# Fitting a nanobody to a thioredoxin fold protein

How can a binder cover oily side chains that lie among charged ones? Burying hydrocarbon is generally favorable, but stripping water from a carboxylate is costly unless a polar partner replaces it. This site on a Flavobacteriaceae thioredoxin fold domain-containing protein mixes both chemistries across helix, strand and loop. Every structure and binding outcome here comes from computation, not experiment.

Target sequence: MSTSRLWKIVISLCVLCALSFAPHKDLDSKYTLILFEGSDWCMNCIRFEKNVLSSTYVKYFFSQEDIEVERIDFPQKKKLKQEIKDYNAKVAEEYDFKGIFPTILLINNSTDKVITLEYHDQSPADFVSQIKSNLSK

Starting nanobody: QLQLVESGGGLVQAGGSLRLSCTASGRTLTMGWFRQGPGKEREFVALIRWSIGFTYYADSVKGRFTISRDNAKNTLYLQMNSLKSEDTAVYYCAATSGFNIEAERYQYWGKGTRVTVSS

Here is the predicted structure of the unmutated complex.
Amino acid sequence: MSTSRLWKIVISLCVLCALSFAPHKDLDSKYTLILFEGSDWCMNCIRFEKNVLSSTYVKYFFSQEDIEVERIDFPQKKKLKQEIKDYNAKVAEEYDFKGIFPTILLINNSTDKVITLEYHDQSPADFVSQIKSNLSK
Amino acid sequence: QLQLVESGGGLVQAGGSLRLSCTASGRTLTMGWFRQGPGKEREFVALIRWSIGFTYYADSVKGRFTISRDNAKNTLYLQMNSLKSEDTAVYYCAATSGFNIEAERYQYWGKGTRVTVSS
């Protein structure tokens, strides 16, 4: 068996593999976590960001479970463009936001099921446990 | 890599109508239209969030433009009615997993389709 023939077979196999990779790439995350917050005045929101969402443990868990965080911010000191304020108000209306800060919603993007998560100064691990309990349902 | 391909641009008289299409090579959560007029910055036009049917429109197009999506075809539409000369722009389809109207939050962009509205 000649080396040139084996090399041609290897090259052909590599080309076929390359041609087989014409994927439809989905951008969709499995879950969206919507956070209604007041980033520059709401102390519970600031603690949640600092102690939970910034945690390496939580970030890793969100990566593994394909959870994307979307922040809907209602600041009092930072100025937002009027278009952003109007958009945030429209999102708040859509999800029946009651003005309780923070409000944390976990959305299953395939079923549209919405689950309200609670933050009571619990640890990152306890917050993750709350999510896991709701995902198993 | 998600691919977005726009079509349907062209020349139309003021007061006329045009429908833009954007075919996506895969499923996305949020798709939107942006436009860039001559000498202007890119601006938001409309978005749709597929999973909940949420739509949102820029004030300048509200009541005249309708965004819609055919989920089976992964195709986004923009129906543009009552066109004005100020609607002249390159229209871009964009997609994100986020939930936002800011262009910098969109990861994927089409190459654009030109719409010219003559008086």

Numbering is sequential along each chain and follows no antibody scheme. Residues are the binder's unless marked as the target's. Each design is compared with the working design, the best so far.

## R105N

What does swapping arginine for asparagine do? Predicted binding is about the same, so the starting nanobody remains the working design. The salt bridge to target E70 disappears, as does L29's backbone hydrogen bond to target D28, suggesting that neither is essential.

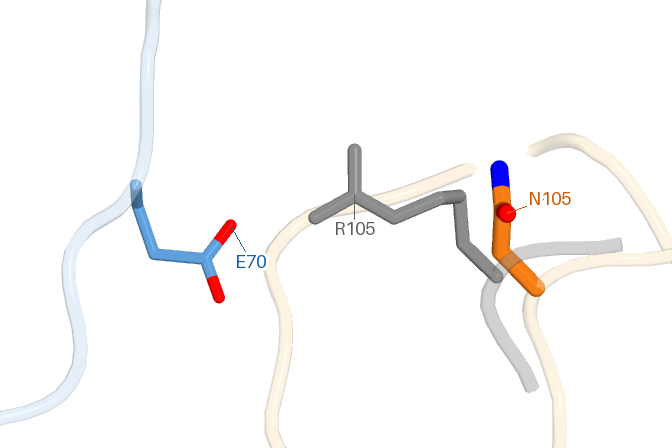
R105N beside target E70, with the old side chain gray, the new one orange and target residues blue. Throughout, dashed lines are the polar contacts of just the one model drawn; some don't hold up in repeat predictions, and the text doesn't count them.

## F99L

Can leucine stand in for phenylalanine? The substitution is computed to be roughly neutral, and F99 stays. Leucine gives up the ring's packing against target I34, E70, Y87, V91 and Y95 but keeps the backbone hydrogen bonds to target E70 and Y87, which may explain the tolerance.

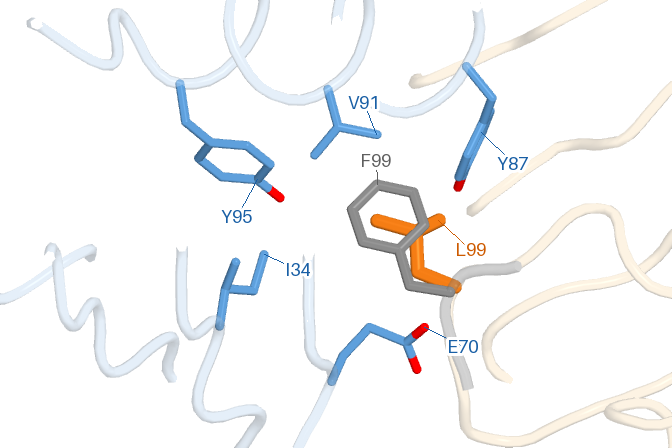
F99L among target I34, E70, Y87, V91 and Y95.

## L29N, S97W and I101K

How do a new amide, indole and positive charge fare together? This design is predicted to bind far worse and has no reliable placement. Previously, L29 lay against target D28 and N109, S97 hydrogen-bonded to target E68, and I101 met target E83, I84 and Y87. No single substitution can be blamed.

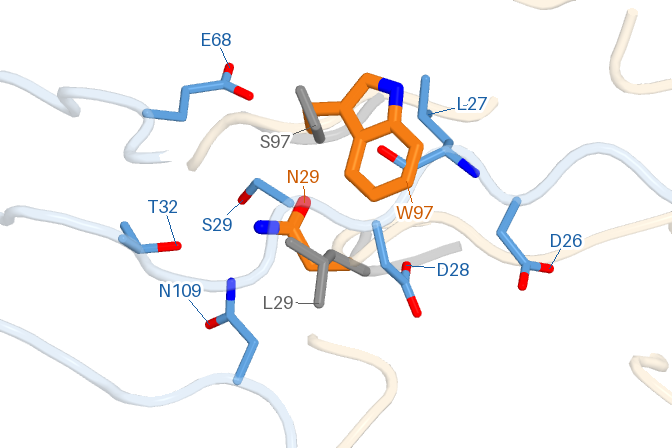
S97W and L29N overlaid on the earlier pose, near target D28, E68 and N109.

## R27E

What follows from reversing this charge? The change is computed to be strongly unfavorable, leaving the binding mode uncertain. R27 forms a salt bridge with target D28 and a backbone hydrogen bond with target L27. That acidic loop probably repels glutamate.

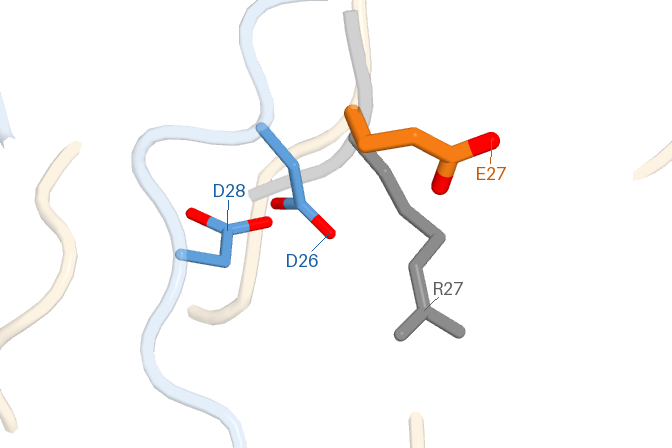
R27E beside target D26 and D28.

## F99Y

Does adding a hydroxyl matter? Tyrosine is predicted to bind far worse. Of F99's contacts, only packing against target E70 survives, and L29, R105 and Y108 also lose interactions. The hydroxyl may be hard to accommodate in this largely nonpolar patch.

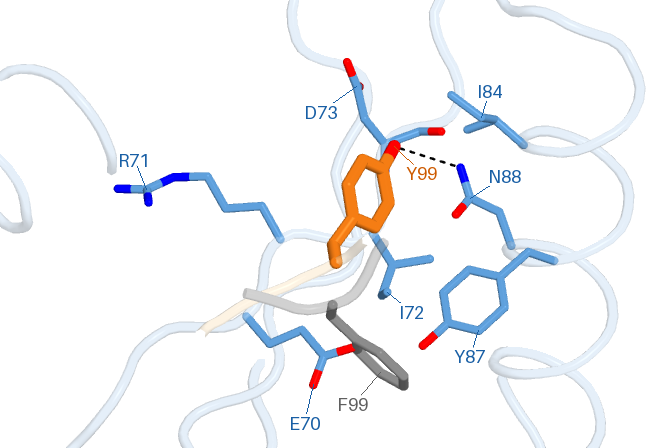
F99Y near target E70, I72 and Y87, with the old binder overlaid on the new pose.

## S97Y

What if a small hydroxyl side chain becomes an aromatic one? The result is computed to be unfavorable. Serine's hydrogen bond to target E68 gives way to packing against target L27 and E68, while L29's backbone bond moves from target D28 to target L27. The added surface apparently fails to compensate.

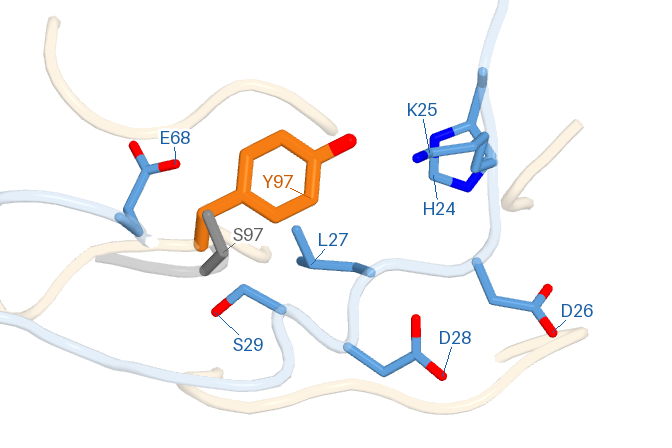
S97Y near target L27 and E68, with the old binder superposed on the new pose.

## R49N

How does asparagine fare at the interface's edge? It is predicted to bind worse. R49 only grazes target T32 and N109, and N49 makes no lasting contact. L29's packing shifts from target D28 and N109 to target T32, so the effect may be indirect.

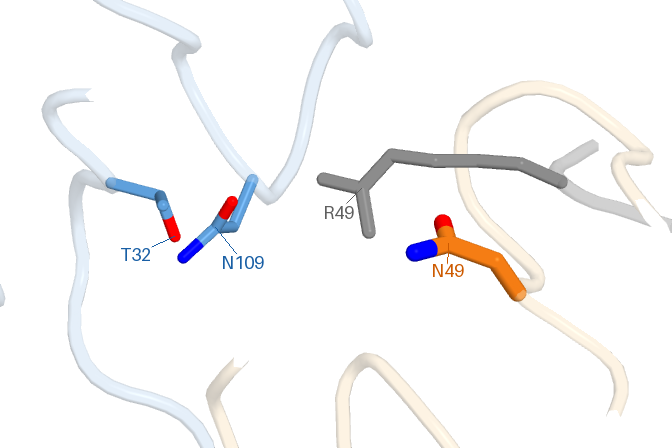
R49N beside target T32 and N109.

## R27K, S51D and S97A

What do lysine, aspartate and alanine do jointly? Predicted binding is far worse, with no dependable pose. The substitutions alter R27's charged group near target D28, put an acid where S51 brushes target N109 and D112, and remove the hydroxyl bonded to target E68. Their effects cannot be separated.

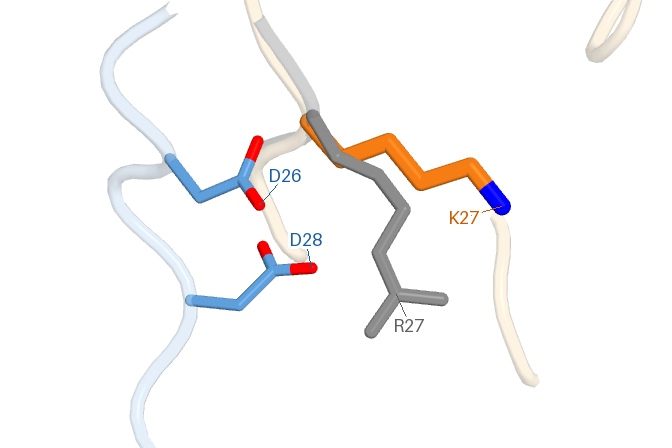
R27K overlaid on the earlier pose, beside target D26 and D28.

## I52L

Does moving a methyl branch make a difference? I52L is predicted to bind better and enters the working design. Isoleucine only skims target E94, Y95 and D112, whereas leucine rests against the latter two. Its shape probably fits more closely in this setting.

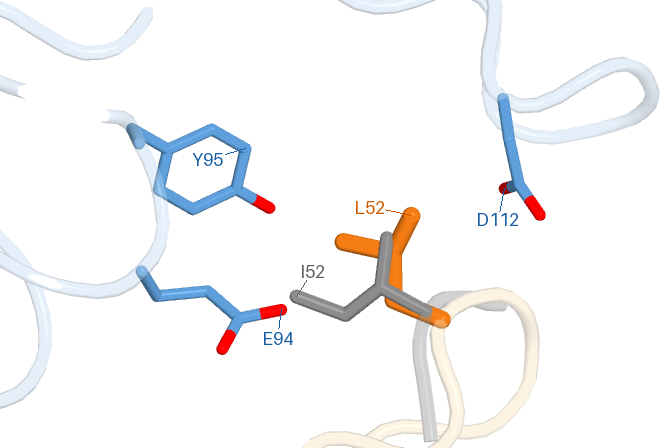
I52L near target E94, Y95 and D112.

## F99W

How does a larger ring fare with L52 in place? Tryptophan is computed to be unfavorable, so F99 stays. It retains contacts with target I34, E70 and Y95 and adds target V91. However, R27 loses its hold on target D26 and L27, which may outweigh the local gain.

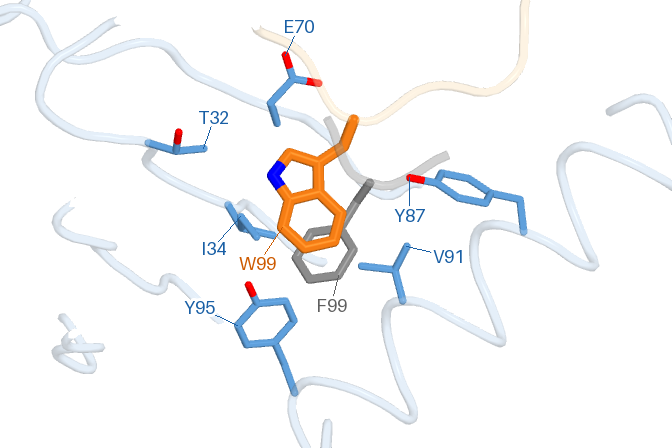
F99W among target I34, E70, V91 and Y95.

## F54N

Can an amide replace this ring? The design is predicted to bind far worse and cannot be placed with confidence. F54 lies across the target helix at Y87, K90, V91 and E94. Asparagine is probably too small and polar to cover their hydrocarbon portions.

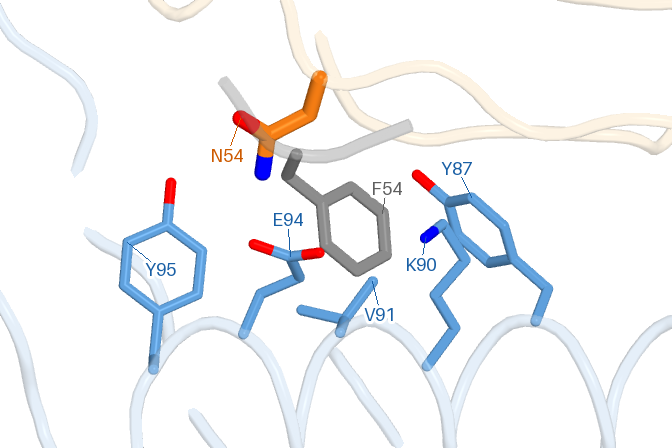
F54N facing target Y87, K90, V91 and E94.

## G26Y, T28R and N100H

What happens when these loop residues all grow? The combination is computed to be strongly unfavorable. Y26 and R28 press against the target's acidic loop, which their predecessors only brushed, but position 100 loses its backbone bond to target Y87. The binder shifts, with R49 engaging target E70 and Y87 while R27 releases target D26 and L27.

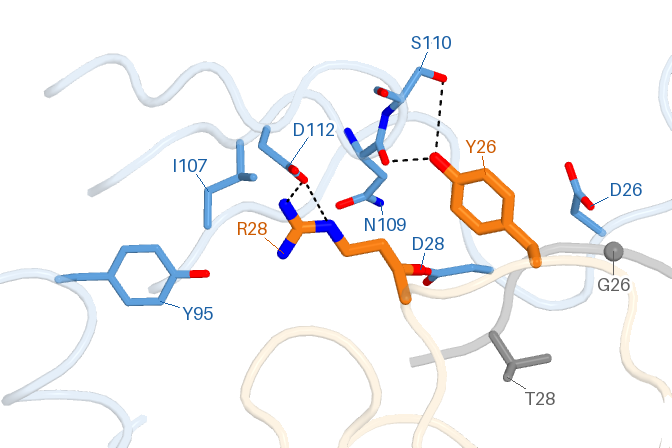
T28R and G26Y near target D26, D28 and N109, with the old binder overlaid on the new pose.

## F99R

Does a positive charge suit this position? Arginine is predicted to bind far worse. It forms a salt bridge with target E70 and reaches target R71, I72 and Y87, but abandons target I34 and Y95. N100 also loses its backbone bond to target Y87. As with tyrosine, disturbed backbone bonding may contribute.

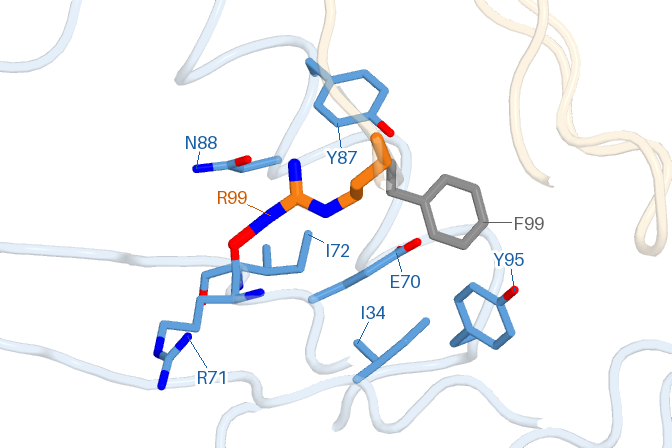
F99R among target I34, E70, R71, I72 and Y87.

## N100T

What does threonine do in place of asparagine? The substitution is computed to be favorable and joins I52L in the working design. Position 100 keeps its backbone bond to target Y87, and F99 regains its own, although R27 loses contacts with target D26 and L27. The branched side chain may steady the loop.

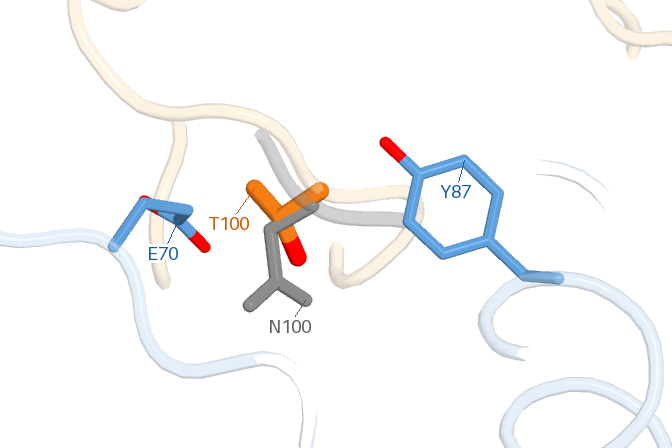
N100T beside target E70 and Y87.

## I101W

Is there room for an indole here? Predicted binding becomes far worse, and no convincing pose emerges. I101 sits against the target helix at E83, I84 and Y87, where tryptophan is probably too bulky.

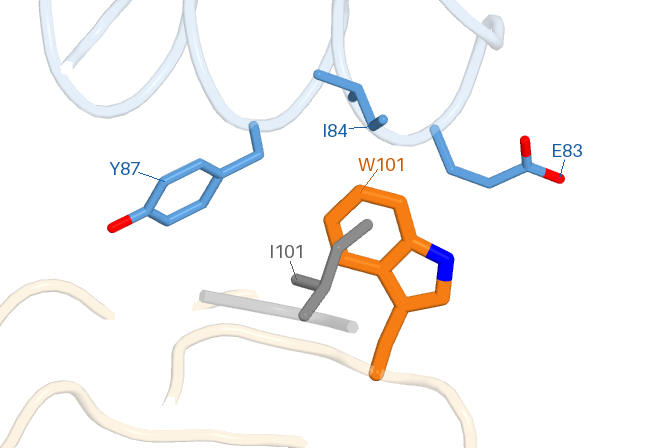
I101W near target E83, I84 and Y87.

## W50S, L52G and F99W

What if two side chains shrink while another grows? This combination is predicted to bind better and becomes the working design. S50 grazes target N109, whereas W50 had no steady partner, and G52 gives up leucine's contact with target Y95. W99 keeps phenylalanine's partners, while R27 gains packing, a backbone bond and a salt bridge with target D26.

F99W alone was computed to be unfavorable, so context seems to matter. Smaller residues at 50 and 52 might make room for it, but T100 is also present now, and no substitution can take sole credit.

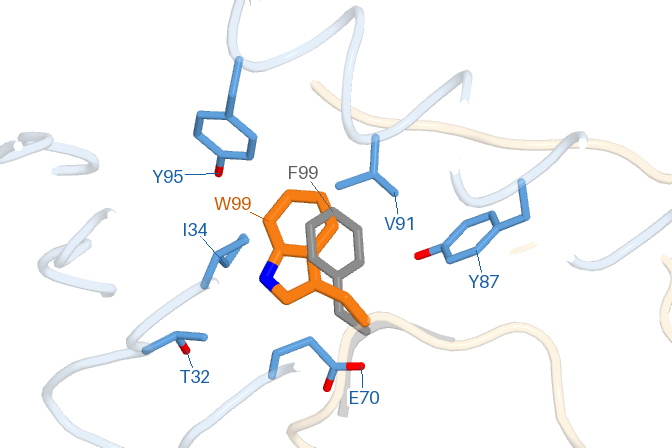
F99W surrounded by target I34, E70, Y87, V91 and Y95.

## T96S

Does removing a methyl group register? Serine is predicted to bind worse, so T96 stays. Both residues only brush target L27, but S97 loses its hydrogen bond to target E68, and T100 its backbone bond to target Y87. Threonine may support the loop's shape.

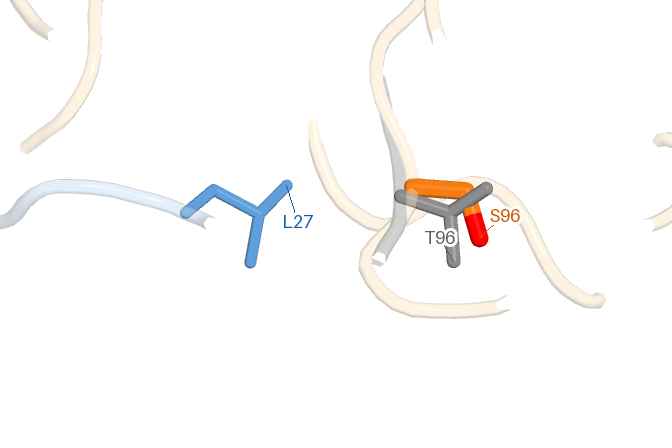
T96S beside target L27.

## What this target wants

The best design overall carries W50S, I52G, F99W and N100T and is predicted to bind far better than the starting nanobody.

Final sequence: QLQLVESGGGLVQAGGSLRLSCTASGRTLTMGWFRQGPGKEREFVALIRSSGGFTYYADSVKGRFTISRDNAKNTLYLQMNSLKSEDTAVYYCAATSGWTIEAERYQYWGKGTRVTVSS

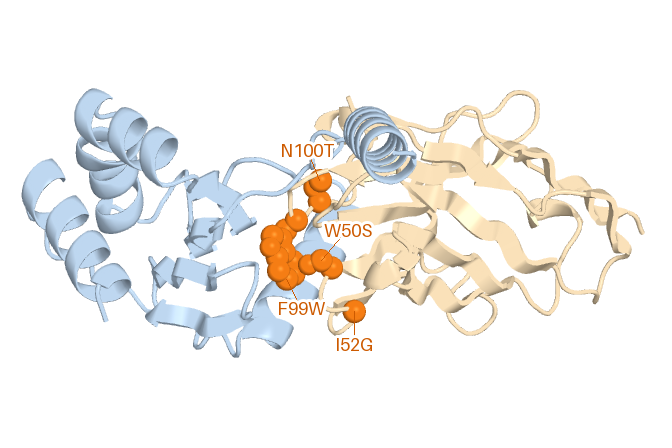
The final complex, with the target pale blue, the binder pale orange and the side chains changed by W50S, I52G, F99W and N100T as orange spheres.

The predictions favor nonpolar cover for the target helix and nearby strands: an aromatic ring at 54, a compact aliphatic side chain at 101 and a hydrophobic residue at 99. There, leucine and phenylalanine perform similarly, while tryptophan is favored only in the combination that includes S50, G52 and T100.

Around that core, they favor R27 facing the target's acidic loop, the small S97 hydroxyl beside target E68, and threonines at 96 and 100, which appear to support backbone bonding to target Y87. R49 is worth keeping despite its light contact, whereas R105's salt bridge seems dispensable.

They disfavor an acid at 27, a small amide at 54, tyrosine at 97, tyrosine or arginine at 99, and tryptophan at 101.